Reading a minibinder interface, one step at a time

The starting design is a 72-residue minibinder whose two helices lie along an exposed loop of the target, a lipopolysaccharide-assembly protein from Candidatus Amoebophilus (possibly one domain of it). All structures and outcomes here are computed, not measured.

Target: MNKYFYTSIILVALILEGCFMYSFSGSSLSKEAKTFSIQEFQSNVALGPSDLAEQLTQKLRAEIIQKTGLKEVFSNGDIQFEGTITEFKYTPIAPRSSDTGDVSSRDQLSITVQVNYSNAYDKDFEFNKKSFTQTTDIDTSADRIAEEPGMVEDVLKKLIKDIFNASIANW

Starting design: EEQILKLRRKMMRQMRQQTKTYKRNQKEVEKYVASFKSPKERERERKLVKKRQQQKMQRMMRRYQRKFLQLL

The two are predicted to dock like this:
Amino acid sequence: MNKYFYTSIILVALILEGCFMYSFSGSSLSKEAKTFSIQEFQSNVALGPSDLAEQLTQKLRAEIIQKTGLKEVFSNGDIQFEGTITEFKYTPIAPRSSDTGDVSSRDQLSITVQVNYSNAYDKDFEFNKKSFTQTTDIDTSADRIAEEPGMVEDVLKKLIKDIFNASIANW
Amino acid sequence: EEQILKLRRKMMRQMRQQTKTYKRNQKEVEKYVASFKSPKERERERKLVKKRQQQKMQRMMRRYQRKFLQLL
């Protein structure tokens, strides 16, 4: 008799724990925000394409529009972004041997951006000068100039996801 | 109006900052260029970096021009 009673209580407690998790996955923060604004990103880097900051700005804008339905305004949106690209560099990665016995090495492209994010309806999730870094690799023998647009697109896509997840997707 | 003056001041600050950044970055550019083995490749990469920095400044100037036109 007591054995089955305690078993029932334990099962109910486990079920209650699961329901608690579902109850707190709210999206009420995004429902209150209606507008966003993005200041054009700045670039302090020595290397990379001349439109790197513009590409980042436009990709972040597109991600917000696609995923949230927020309306863009010129300034003072409910959600605000700005930032600076602080790093664009290639770093050698340790050489690796190929199956043919040739030694091949890889370079890693790294891009870092510092982002300021404000939210009129949730001050607790704002951040200032938060750094986001993402990378991609390329074979050292590849034509770096020809491959750069694809590498940049890949890294920026990853950066946009990180920025979005740290700000708006914290619903 | 006061908003036009604020935009002009912001533009001038960013131009000064980009000039400082360009000068500071010359050491990094020379390190990057030095990683190439051939003098011919080093010259090519130096020219490319210079061209891209000029284009970056031009993009910044065009962006401010568009903002001024929007205020008018």
């Amino acid at each position: 008799m007591n054995k089955y009673f305690y078993t029932s209580i334990i099962l109910v407690a486990l079920i209650l724990e699961g329901c608690f998790m579902y109850s707190f996955s709210g999206s009420s923060l995004s429902k209150e925000a209606k507008t966003f604004s993005i200041q054009e990103f700045q670039s302090n880097v020595a290397l990379g394409p001349s439109d790197l900051a513009e590409q980042l700005t436009q990709k972040l804008r597109a991600e917000i529009i696609q995923k949230t339905g927020l309306k863009e305004v010129f300034s003072n949106g409910d959600i605000q972004f700005e930032g600076t690209i602080t790093e664009f560099k290639y770093t050698p990665i340790a050489p690796r041997s190929s199956d043919t016995g040739d030694v091949s090495s890889r370079d890693q492209l790294s891009i870092t951006v510092q982002v300021n994010y404000s939210n009129a309806y949730d001050k607790d999730f704002e951040f200032n000068k938060k750094s986001f870094t993402q990378t991609t690799d390329i074979d050292t023998s590849a034509d770096r100039i020809a491959e750069e647009p694809g590498m940049v697109e890949d890294v920026l896509k990853k950066l946009i996801k990180d920025i979005f997840n740290a700000s708006i997707a914290n619903w | 109006e006061e908003q036009i003056l604020k935009l002009r001041r912001k533009m001038m600050r960013q131009m000064r900052q980009q000039t400082k950044t360009y000068k500071r970055n010359q050491k990094e550019v020379e390190k990057y260029v030095a990683s190439f083995k051939s003098p011919k490749e080093r010259e090519r990469e130096r020219k490319l970096v210079k061209k891209r920095q000029q284009q970056k400044m031009q993009r910044m100037m065009r962006r401010y021009q568009r903002k001024f036109l929007q205020l008018l």

From the binder's first helix, Gln18 and Asn25 hydrogen bond to the target backbone at Ser43 and Asn44, while Tyr32 rests on target Leu47. From the second, Arg52 and Arg59 form salt bridges with target Glu148 and Glu54, and Leu48 lies against target Ile145. Each step makes replacements in the binder and is judged against the current lead, initially this design.

Problem: What does K10R+N25Q+E45I do?

Solution: The modelled interaction gets stronger, and this becomes the current lead. Lys10 only grazed target Gln39, whereas Arg10 hydrogen bonds to it and to the target's Glu40 backbone. Gln25 bonds to the side chain of target Asn44 instead of its backbone. Ile45 settles against target Ile145, plausibly a better hydrophobic match than glutamate. Binder Tyr32 also gains target Tyr90 and Arg144, though Arg59 loses its salt bridge. No single replacement can take the credit.

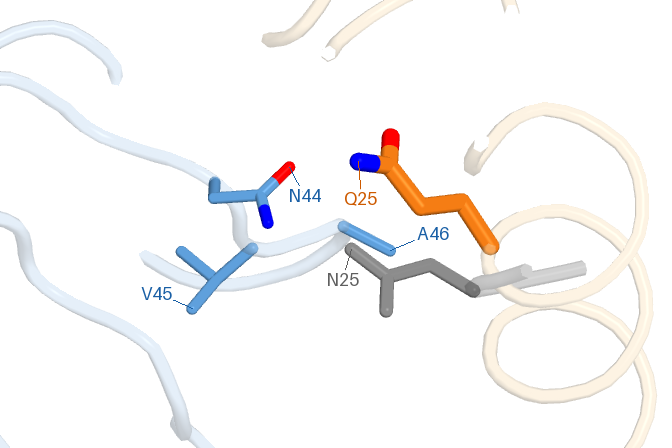
N25Q beside target Asn44, Val45 and Ala46, with the old side chain gray, the new one orange and target residues blue. Only one of the repeated predictions is pictured each time, with dashes for its possible hydrogen bonds; a bond that most other predictions lack is treated as absent in the text.

Problem: How does Y32L+R52L fare?

Solution: Predicted affinity is far lower, and no reliable binding position emerges. In the lead, Tyr32 spans target Leu47, Tyr90 and Arg144, while Arg52 covers target Gly48 and Pro49 and pairs with Glu148. Leucine offers neither a broad ring nor a charge, and either loss could matter.

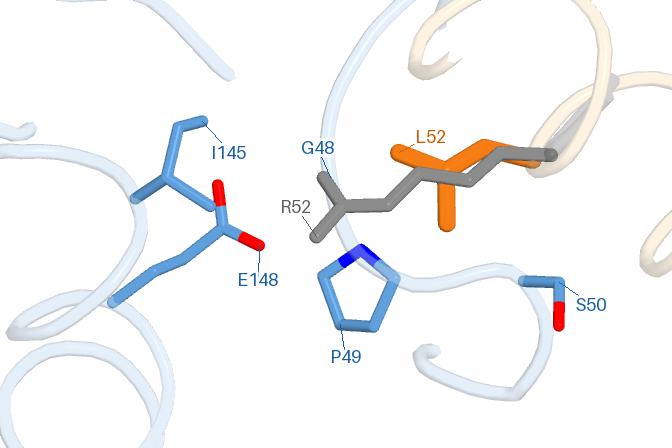
R52L overlaid on the lead's pose, near target Gly48, Pro49 and Glu148.

Problem: What follows from Q25V+L71E?

Solution: It greatly underperforms in silico. Val25 still touches target Ala46 but cannot supply glutamine's hydrogen bond to target Asn44. The binder shifts, and its Gln18 loses the target's Ser43 backbone. Position 71 makes no lasting contact either way, so the missing amide is a plausible but unproven cause.

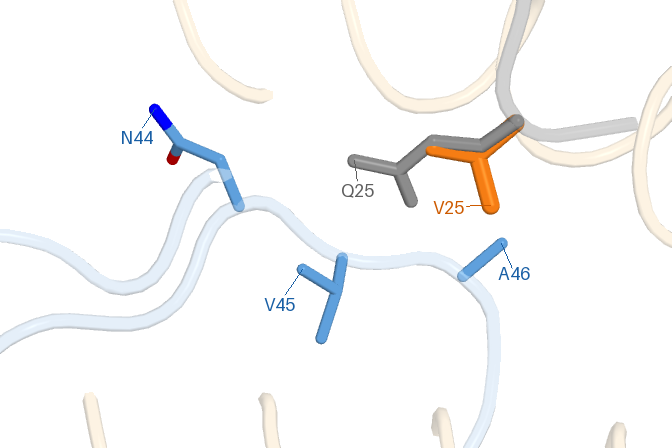
Q25V beside target Asn44, Val45 and Ala46.

Problem: Where does V49A+Q55D+L72Q leave the design?

Solution: It scores about level with the lead, which stays. The smaller Ala49 lets go of target Leu47, Asp55 loses glutamine's hydrogen bond to target Ser50, and position 72 remains unengaged. The binder's Arg52 backbone now bonds to that serine, perhaps compensating.

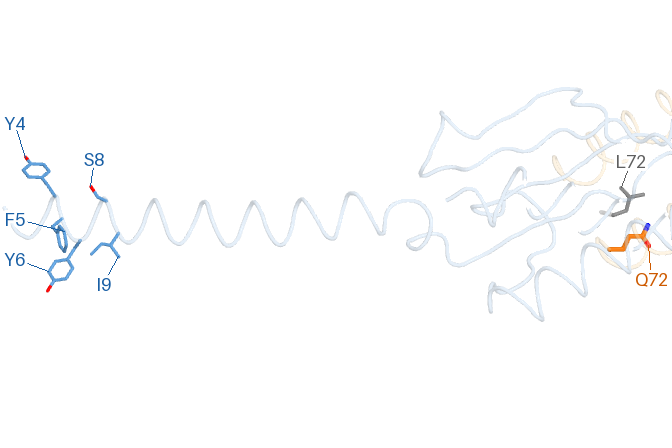
L72Q with target Tyr4, Phe5, Tyr6, Ser8 and Ile9.

Problem: What happens with R10Y+R63D+L72Y?

Solution: This is predicted to weaken binding. Tyr10 only skims target Gln39 and Gln42, without arginine's hydrogen bonds. Arg63 lay against target Glu40 and paired with Glu54, but Asp63 holds neither, as might be expected of an acid facing acids. Tyr72 finds no stable partner.

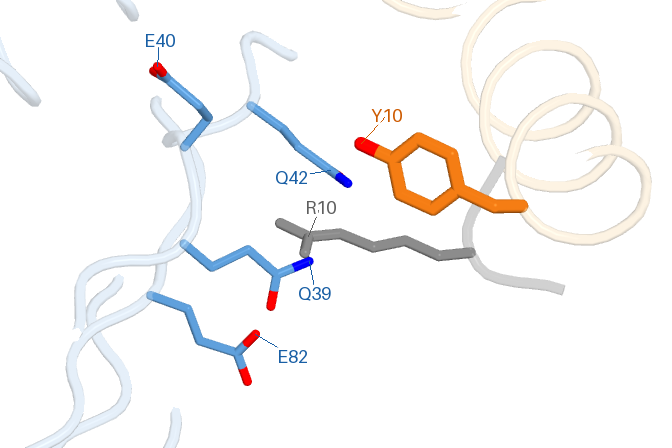
R10Y near target Gln39, Glu40, Gln42 and Glu82.

Problem: How does Q53I+R59N+L72Y compare?

Solution: It scores below the lead. Ile53 stays on target Ala46 but cannot keep glutamine's hydrogen bonds to the target backbone at Val45 and Ala46. Arg59 stretched across target Ser50, Asp51 and Glu54, whereas the short Asn59 just brushes the serine. Tyr72 again adds no lasting contact.

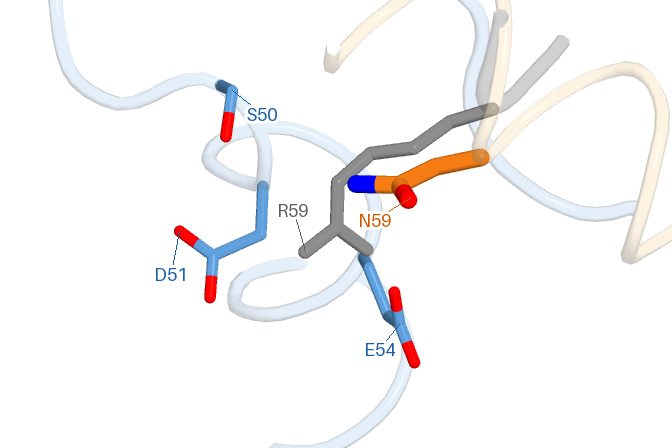
R59N beside target Ser50, Asp51 and Glu54.

Problem: What is the effect of Q3W+R24Q+R59L?

Solution: The modelled interaction gets weaker. Gln24 drops arginine's hydrogen bond to the target's Asn44 backbone, Leu59 retains only target Asp51, and position 3 remains unengaged. Together with the previous step, this suggests that the acidic patch prefers a long, positive side chain at binder position 59.

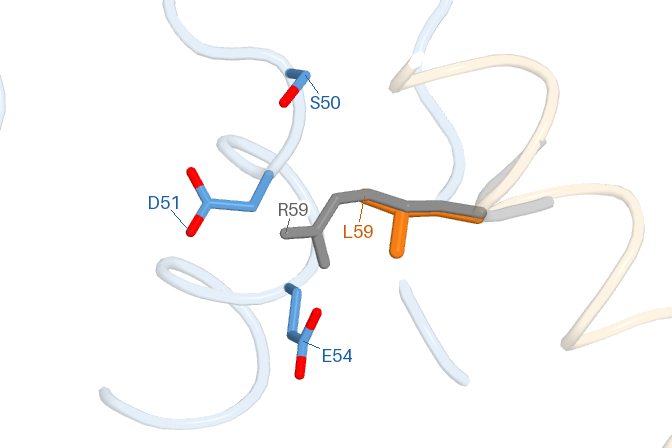
R59L beside target Ser50, Asp51 and Glu54.

Problem: What comes of R10M+E28K+L71Q?

Solution: Predicted affinity is much lower. Met10 is long but lacks arginine's hydrogen bond donors, and it leaves target Gln39 and Glu40. Lys28 loses a faint touch on target Ala46, while position 71 has no firm contact before or after. The binder shifts, and its Arg24 and Arg63 lose their bonds to target Asn44 and Glu54.

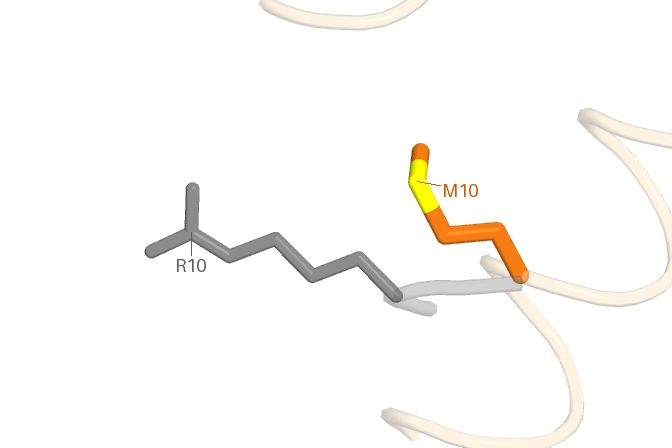
R10M, with no target residue close enough to draw.

Problem: How does the design respond to E1P+Y64L?

Solution: It underperforms in silico. Position 1 has no stable contact in either form, and Leu64 gives up only tyrosine's light touch on target Gln42. Yet the binder moves, loosening its first helix from target Gln39, Gln42 and Ser43. The replaced residues' own contacts do not explain this.

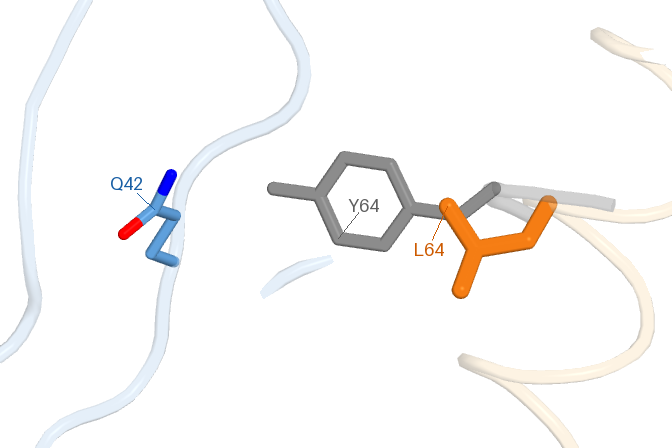
Y64L near target Gln42.

Problem: What does Q14L+Q25N+R52L bring?

Solution: It scores far below the lead. Leu14 abandons target Gln42, and Asn25 returns to bonding with the target's Asn44 backbone. Leu52 merely grazes target Gly48 and Ser50, with no salt bridge to Glu148. Both variants containing Leu52 fare badly in the models, though neither isolates it.

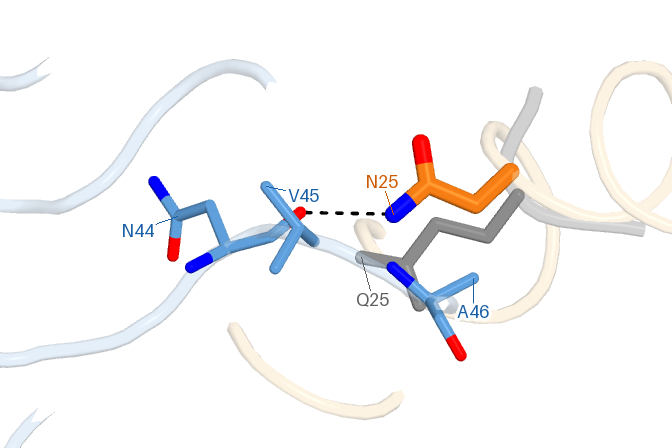
Q25N beside target Asn44, Val45 and Ala46.

Problem: What about Q14N+V49I?

Solution: Predicted affinity is essentially unchanged, and the lead stays. Asn14 still lies against target Gln42, and Ile49 against target Leu47. Each replacement keeps its predecessor's chemistry, amide or branched hydrocarbon, which probably preserves the fit.

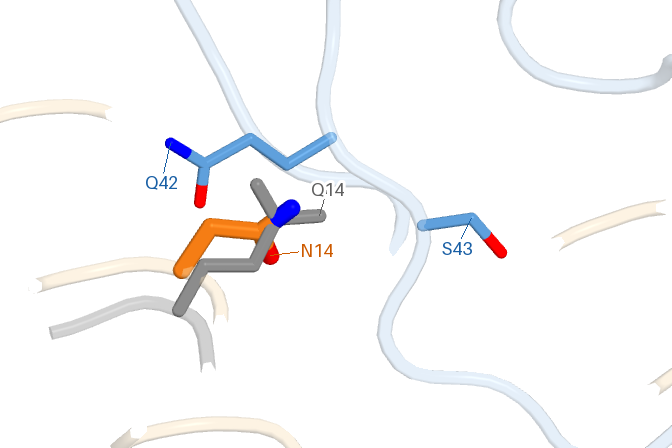
Q14N beside target Gln42 and Ser43.

Problem: What results from E1S+L69Q?

Solution: This is predicted to strengthen binding, and it becomes the current lead, retaining the first step's replacements. Neither position holds the target before or after, so the contacts leave the gain unexplained.

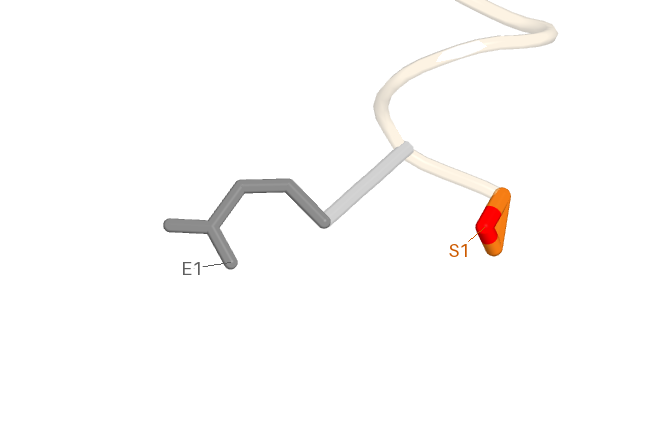
E1S, with no target residue close enough to draw.

Problem: How does R13K+Q17N perform?

Solution: It scores about the same as the new lead and is not kept. Position 13 stays positive and unengaged, while Asn17 skims target Asn44 as glutamine did. Binder Arg10 loses its bond to the target's Glu40 backbone at little apparent cost.

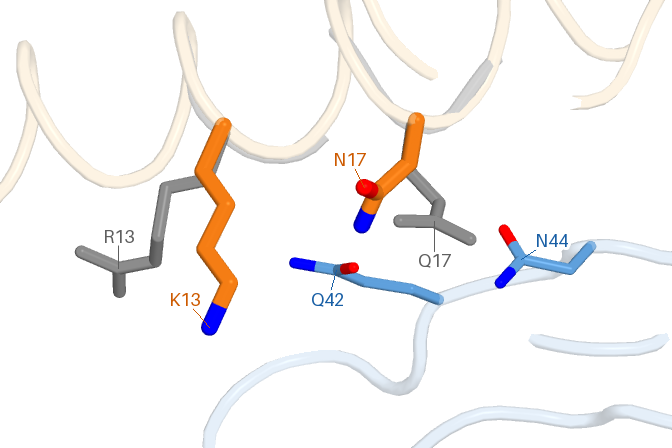
R13K and Q17N near target Gln42 and Asn44.

Problem: What does Q14E+Q53R do?

Solution: The modelled interaction holds steady, so the lead stays. Glu14 loosens from target Gln42, and Arg53 loses what is by now only a slight touch on target Ala46. Binder Arg10 releases target Gln39, Glu40 and Glu82, but new contacts from binder Thr21, Tyr22 and Gln25 to target Val45 and Ala46 may offset that.

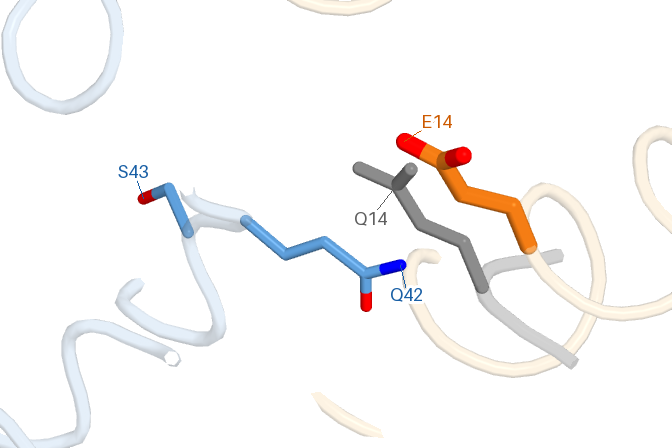
Q14E beside target Gln42 and Ser43.

Problem: How does I45A+R52D turn out?

Solution: It performs about equally in silico and is not kept. Ala45 hardly reaches target Ile145. Asp52 still touches target Gly48 but replaces the salt bridge with a like charge near target Glu148. Binder Arg10 also detaches, while Thr21, Tyr22 and Arg24 gain contacts along target Asn44 to Ala46, possibly compensating. The Arg52 salt bridge thus appears dispensable here.

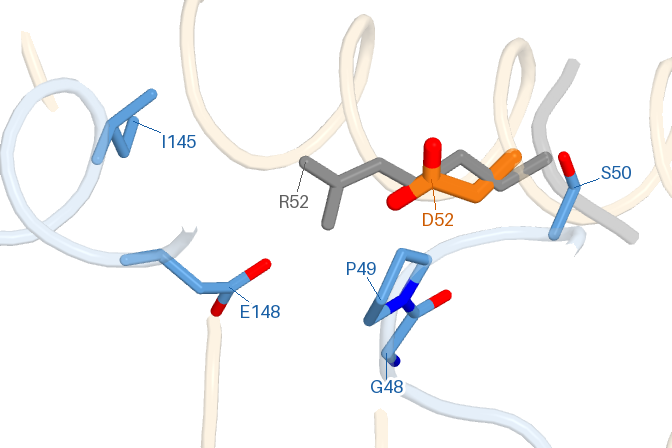
R52D near target Gly48, Pro49 and Glu148.

The best design overall carries E1S+K10R+N25Q+E45I+L69Q. It scores above the start, and its interface is predicted with confidence.

Final design: SEQILKLRRRMMRQMRQQTKTYKRQQKEVEKYVASFKSPKERERIRKLVKKRQQQKMQRMMRRYQRKFQQLL

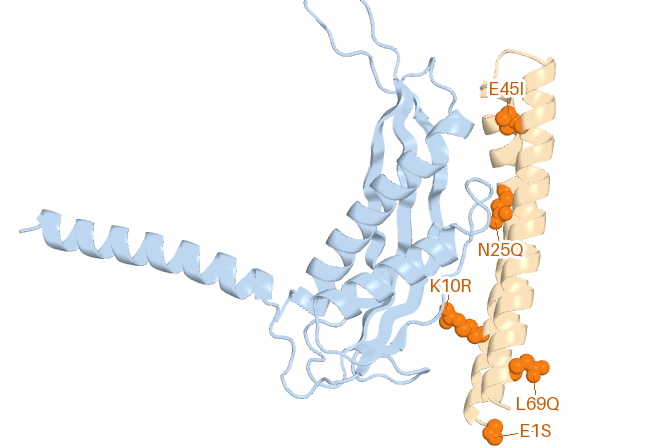
The final complex, with the target pale blue, the binder pale orange and side chains that differ from the start as orange spheres.

The predictions favor a binder that follows the target loop from Gln39 to Asp51 with hydrogen bonding side chains: Gln18 at target Ser43, Thr21 and Arg24 at target Asn44, Gln25 beside target Ala46, and Lys56 at target Ser43 and Val45. They favor binder arginines at 10, 59 and 63, facing the target's acidic Glu82, Asp51, Glu40 and Glu54, although Arg10's contacts can be traded for others. Nonpolar contact comes from binder Tyr32 on target Leu47, Tyr90 and Arg144, and from Ile45 and Leu48 on target Ile145.

The models leave room for smaller residues at binder positions 45 and 49, and for other polar residues at 14, 52 and 55. They disfavor variants with nonpolar side chains at 10, 14, 25, 52 or 59, or an acid at 63. Because every replacement came with others, these preferences remain inferences.